# Interface mutations in a minibinder against a cyanobacterial thioredoxin

A tryptophan, presenting its broad indole ring from a loop, was the most distinctive residue of the site studied on a thioredoxin family protein from Cyanophyceae. A 65-residue helical minibinder was mutated in steps, each made on and compared with the best design so far, called the current lead. All structures and binding outcomes came from computed models of the complex, not from measurement.

Target sequence: MVLSVSERTFTKEVLESQVPVLVNFEAPWCGLCHIIKPLLLQFKSQCGEEIKLVEVNADDNFKLSTTYRLKTLPTLLLIQNGIVRKRLEGFRGREDFFAALSEIKDSYTNLPRTYNSTERRLKATTL

Starting binder: DAETEYLNYYYKELKKYVKKVPPEEGIKLVKRALKAVKQAKNPKIKKKMEKELKKLLKKLEKKLQ

The predicted pose of the binder on its target:
Amino acid sequence: MVLSVSERTFTKEVLESQVPVLVNFEAPWCGLCHIIKPLLLQFKSQCGEEIKLVEVNADDNFKLSTTYRLKTLPTLLLIQNGIVRKRLEGFRGREDFFAALSEIKDSYTNLPRTYNSTERRLKATTL
Amino acid sequence: DAETEYLNYYYKELKKYVKKVPPEEGIKLVKRALKAVKQAKNPKIKKKMEKELKKLLKKLEKKLQ
């Protein structure tokens, strides 16, 4: 099951998230959105707790749709530390969507970590 | 204008979708769309979309008669 996020919960669930969030903008009338949902669920199970998957109903959350300048649906945003790291849109079908998810996996494993001294302290501590 | 571009896409796709579902479902979706369009800031596209959605709603309601 995918967490549904609204304008009221977006800041807490997405912008303030401790992990990267893959935001899927969808709508009930969007046929491609229905086709890709099983692939999104498979992607989530593969990423475990490393990526949070949420969905936003574009009909109910028009302000978010305009804020992020949606042109088509589905649109996926990979947001980390409140910053859009990757924007995926203009899907034609299952195959280019699958390729886009593979790119997110690669980008996630290669995403620059937000600098903080914690990682360096952990290394020093464990020595 | 991102709002105009999105609302034109939205209407085009909604219109295609309502042809594929029972009129009752189409009416529900069009009413929801009218509610969402009221949040539009651009008065030209808002007025245009409200007019087009109301036309579509009447057409779907006629199919139920």

In the starting model, binder helix 1 lay against target W29, F62 and the loop from R69 to L73. Helix 2 met target D59, D60 and F62.

## The F62 surface and the neighbouring loops

Step 1 combined E3L and Y6R, and predicted binding was severely impaired. Binder E3 had rested on target F62, while Y6 had spanned target F62, S65, L70 and K71. The variant could not be placed reliably. Exchanging an aromatic ring for a positive charge near target K71 was a plausible cause, but the two mutations were not separated.

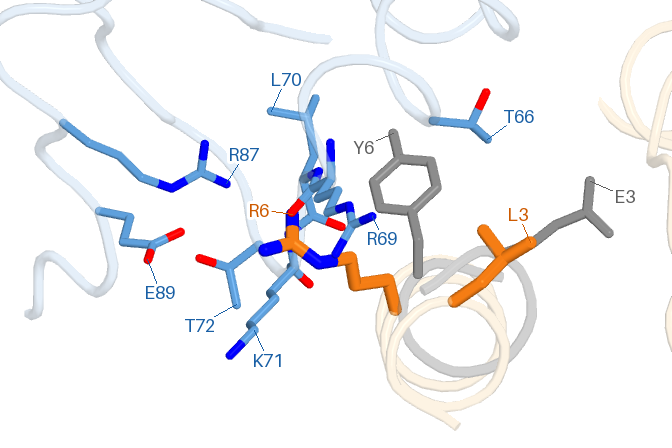
E3L and Y6R are laid onto the earlier pose near target R69, L70 and K71, with old side chains in gray, new ones in orange and target residues in blue. Dashes in these pictures mark polar contacts in a single prediction; the text follows the consensus of the predictions, so the two can differ.

In step 2, Q39K appeared to compromise modelled binding. The binder's glutamine had lain against target F62, whereas lysine only grazed F62 and D60. Binder E5 gained a salt bridge to target K71, but E5 and Y6 both stopped packing against that residue. The new ion pair apparently did not repay the lost packing.

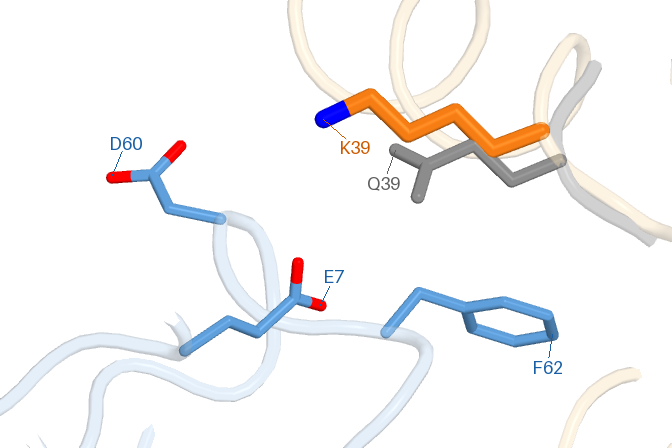
Q39K is shown with target E7, D60 and F62.

The Y6M and Y9F variant of step 3 was predicted to bind far less strongly. Binder Y9 had contacted target W29, K71, T72 and L73 and hydrogen-bonded to the L73 backbone, with Y6 on the same loop. No dependable pose remained. Phenylalanine lacks the hydroxyl for that bond and methionine lacks a flat ring, so either loss could have contributed.

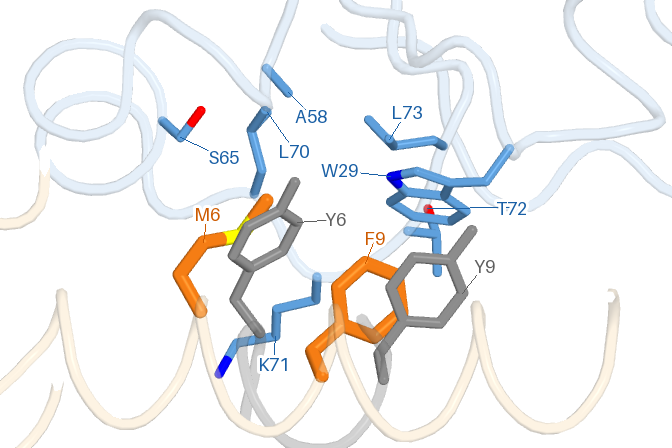
Y6M and Y9F are shown with target W29 and L70 through L73.

Step 4 compared A36H with the current lead, and its computed binding was judged better. Binder A36 had scarcely reached target D59 and F62. Histidine hydrogen-bonded to the D59 backbone and settled against F62, suggesting that a polar ring suited this boundary between polar and aromatic surfaces. Nearby contacts rearranged, with binder Y6 trading target S65 for L73 and binder A40 leaving F62. A36H was carried forward.

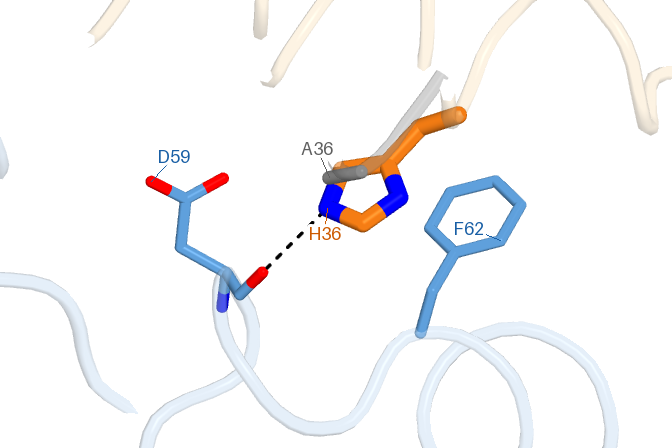
A36H is shown with target D59 and F62.

## W29 and the edges of the acidic loop

In step 5, Y10L with Q39R raised predicted affinity above that of the current lead. Leucine kept binder position 10 against target W29 but gave up the tyrosine's packing and hydrogen bond with D59. Binder R39 only brushed target F62, while binder L29 gained contact with target P28. A smaller hydrophobe may have let the helices settle around the tryptophan loop, although neither mutation could be credited alone. Both were retained.

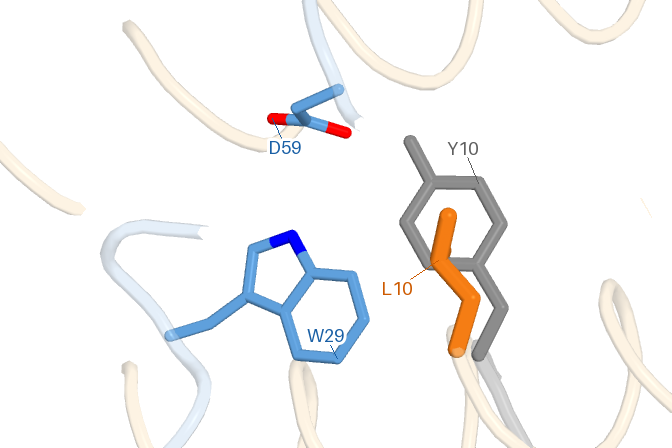
Y10L is shown with target W29 and D59.

With L7E and E13H in step 6, the binder's modelled hold on the target was much weaker. Binder L7 had touched target F62 in the starting design, and E13 lay against target W29. The variant had no trustworthy placement. A carboxylate at a formerly hydrophobic position may have been costly, but the histidine could also have been responsible.

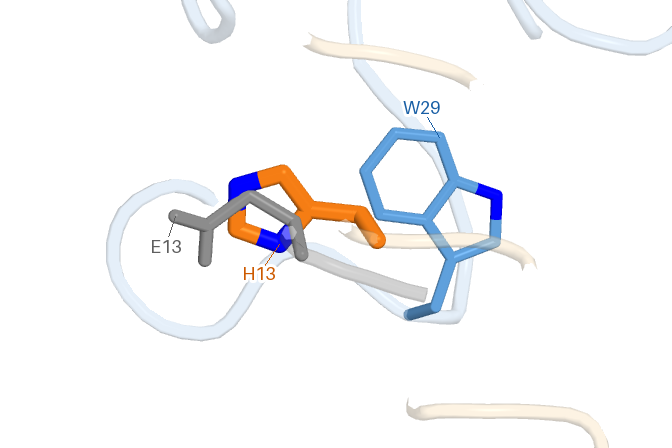
E13H is shown beside target W29.

Step 7 paired R39I with L64A, and predicted binding improved. Binder I39 packed against target F62, which arginine had hardly reached. Position 64, on binder helix 3, had no persistent target contact before or after. The fit between a branched hydrocarbon and a phenyl ring was therefore the likelier explanation, though it was not isolated. Both mutations entered the current lead.

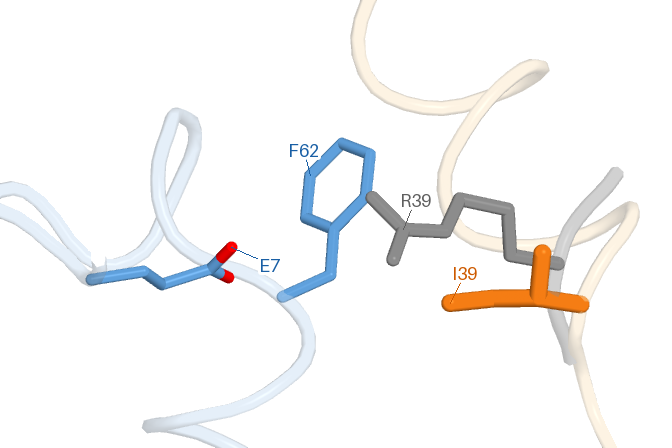
R39I is shown with target E7 and F62.

In step 8, L14I with R32Q appeared to compromise computed binding. Binder position 14 lost its contact with target W29. At binder position 32, glutamine stayed against target D59 and hydrogen-bonded to its backbone, but this neutral side chain could not keep the salt bridge to D60. Either loss might have explained the decline.

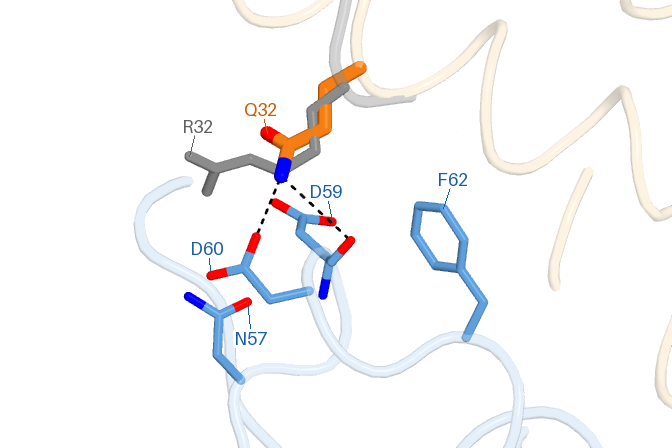
R32Q is shown with target N57, D59, D60 and F62.

The step 9 variant, L14I alone, was also expected to bind less strongly. Isoleucine again made no lasting contact with target W29, and binder Y17 left target P28, although binder L29 reached W29. Branching closer to the backbone probably denied isoleucine the fit that leucine had against the indole. L14I was thus sufficient for a decline like that of step 8, leaving the effect of R32Q unresolved.

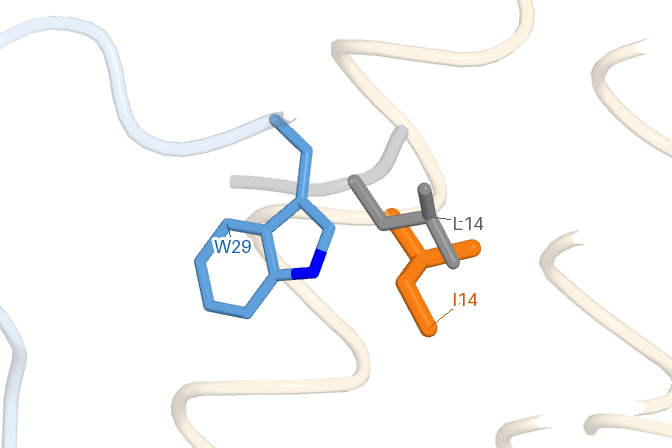
L14I is shown beside target W29.

## The R69–K71 segment and D59

Step 10 set A2M against the current lead, and its predicted binding was judged far worse. Both alanine and methionine at binder position 2 lay against target R69 and K71. The contacts did not explain this large decline.

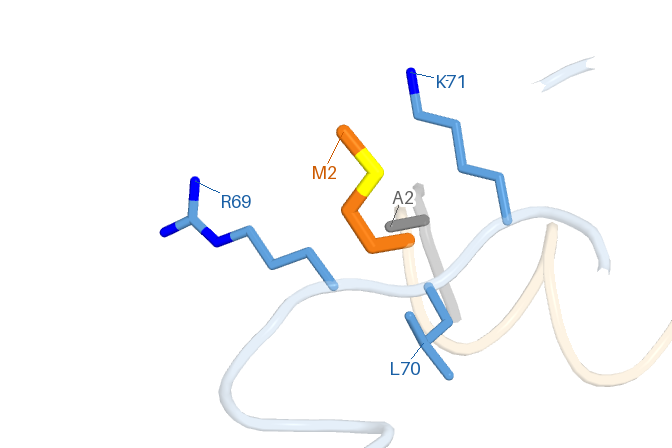
A2M is shown with target R69, L70 and K71.

In step 11, A2S with A33K sharply lowered computed affinity relative to the current lead. Binder S2 kept target K71 but lost R69. Binder K33 formed a salt bridge to target D59, where alanine had made no regular contact, and binder E5 formed another to target K71. Meanwhile, binder L14 and Y17 withdrew from target W29 and P28, respectively. The lost packing may have outweighed the added charge pairs.

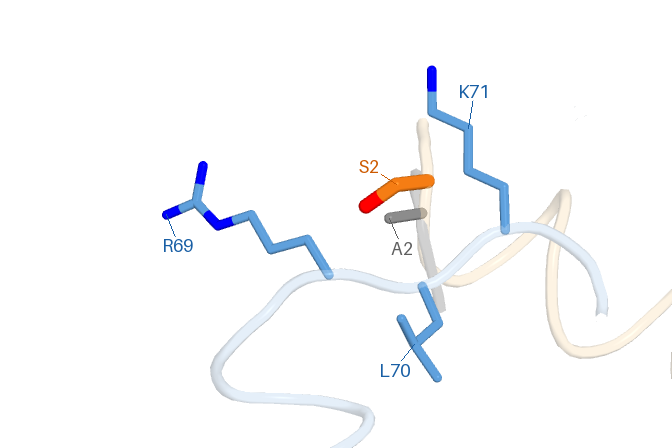
A2S is shown with target R69, L70 and K71.

With L14I and A33K in step 12, the predicted hold on the target was much weaker. Binder K33 packed against target D59 and paired with its charge, while binder R32 ceased to pack there. As in step 9, binder position 14 lost target W29 and Y17 lost P28. The decline exceeded that for L14I alone, implying an additional cost from the lysine.

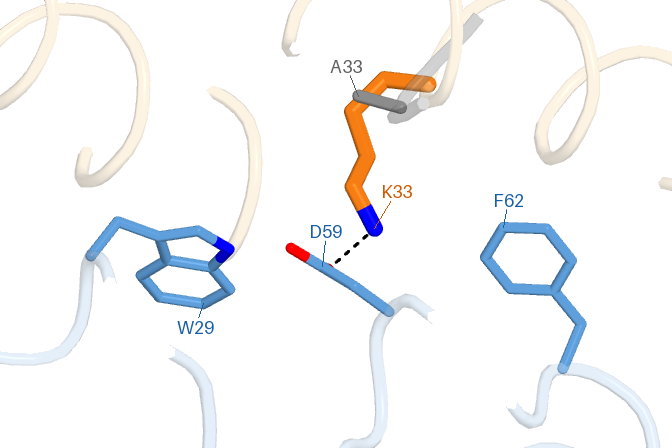
A33K is shown with target W29, D59 and F62.

## The helix 1 tyrosines and the adjoining face of helix 2

Step 13 combined Y6F and E13R, and modelled binding was heavily impaired. Binder Y6 had nestled against target L70, K71 and L73, and E13 against W29. No reliable arrangement was found for the variant. The missing hydroxyl, the charge reversal beside the indole, or both could have been responsible.

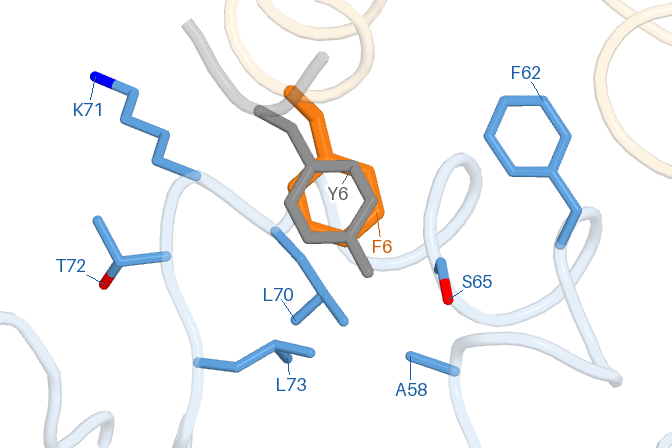
Y6F is shown with target F62, S65 and L70 through L73.

In step 14, Y9H with R32V appeared to compromise predicted binding severely. Binder H9 preserved the hydrogen bond to the target L73 backbone but no longer reached W29. Binder V32 lost the arginine's contacts with target D59 and D60 and only skimmed P28. The binder shifted, its Y6 bonding to target D59 and its A2 leaving R69 and K71. Keeping the backbone bond was evidently not enough to hold the pose.

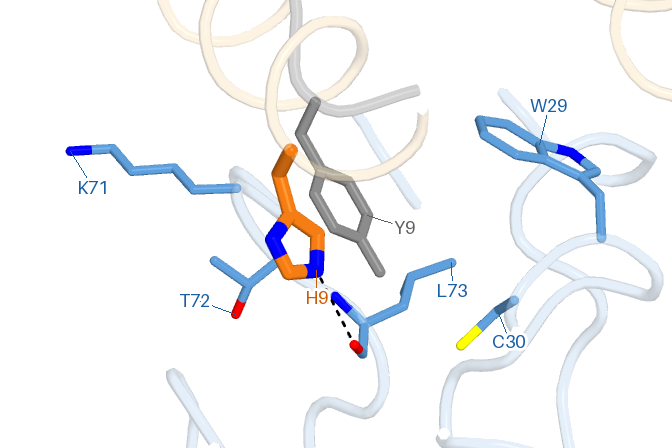
Y9H is shown with target W29, T72 and L73.

The L14I and Y17L variant of step 15 was predicted to bind much less strongly. Binder position 14 again lost target W29, and L17 touched only W29 where tyrosine had also covered P28. The pose changed, moving binder Y6 from target K71 and L73 toward F62 and S65. Since the decline was larger than with L14I alone, the longer aromatic side chain probably helped to position helix 1.

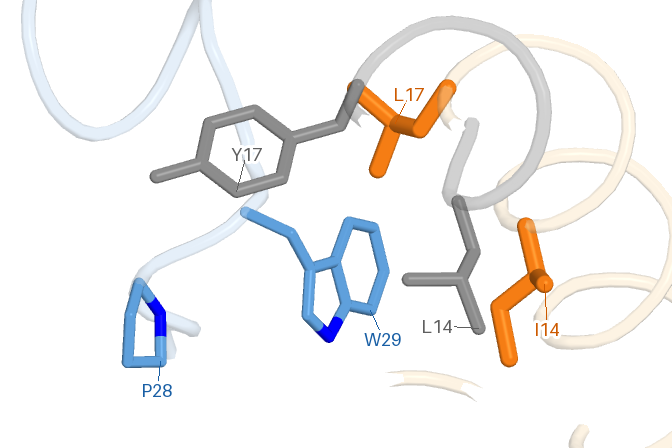
L14I and Y17L are shown with target P28 and W29.

Step 16 tested A33K alone against the current lead, and its computed binding was judged far worse. The salt bridge to target D59 formed again, but binder R32 lost its packing on D59, L14 on W29 and A2 on K71. Binder Y6 and L7 gained contact with target F62. Lysine probably competed with R32 for space and disturbed the wider interface, which could also account for the large declines in steps 11 and 12.

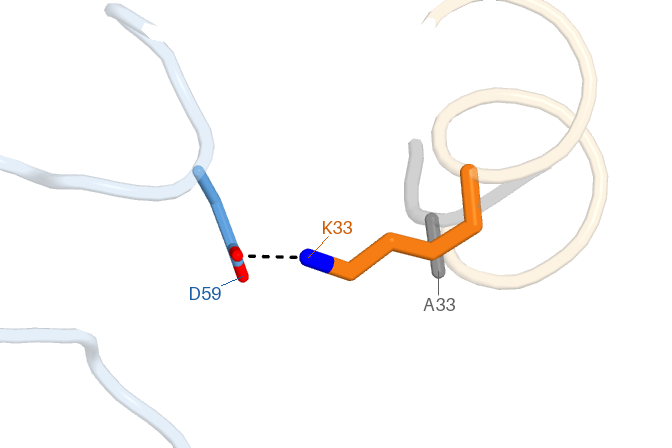
A33K is shown beside target D59.

## The whole interface

The best design came from step 7 and carried Y10L, A36H, Q39I and L64A relative to the start. Its predicted binding was far better than that of the starting binder, and its interface was modelled with confidence.

Final binder: DAETEYLNYLYKELKKYVKKVPPEEGIKLVKRALKHVKIAKNPKIKKKMEKELKKLLKKLEKKAQ

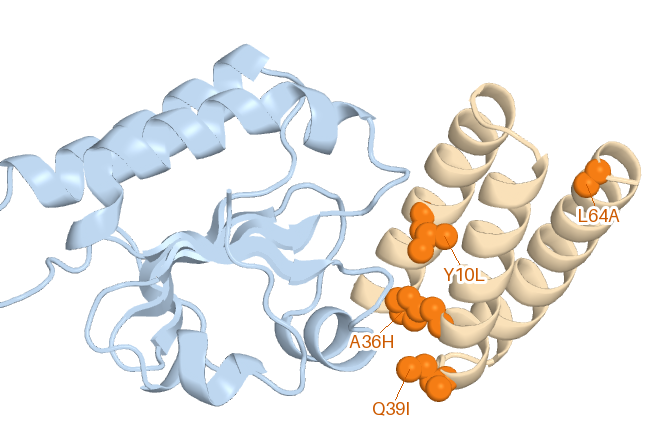
The final complex is shown with the target in pale blue, the binder in pale orange and the side chains that differ from the start as orange spheres.

The predictions favored close packing around target W29 by binder Y9, L10, E13, L14 and Y17. Shape mattered here, as leucine outperformed its isomer isoleucine at position 14. Along the target's R69–L73 loop, the favored arrangement was a small alanine at binder position 2 and tyrosines at 6 and 9, with Y9 bonded to the L73 backbone. Every variant that replaced Y6, Y9 or Y17 fared far worse, although each also carried a second mutation.

On binder helix 2, the models favored histidine at 36 and a hydrophobe such as isoleucine at 39, both against target F62. The histidine's packing persisted in the final model, whereas its initial hydrogen bond was no longer evident. Binder R32 paired with target D60, beside a small alanine at binder position 33. The predictions argued against methionine at 2, lysine at 33 or 39, and, more generally, salt bridges gained at the expense of existing packing.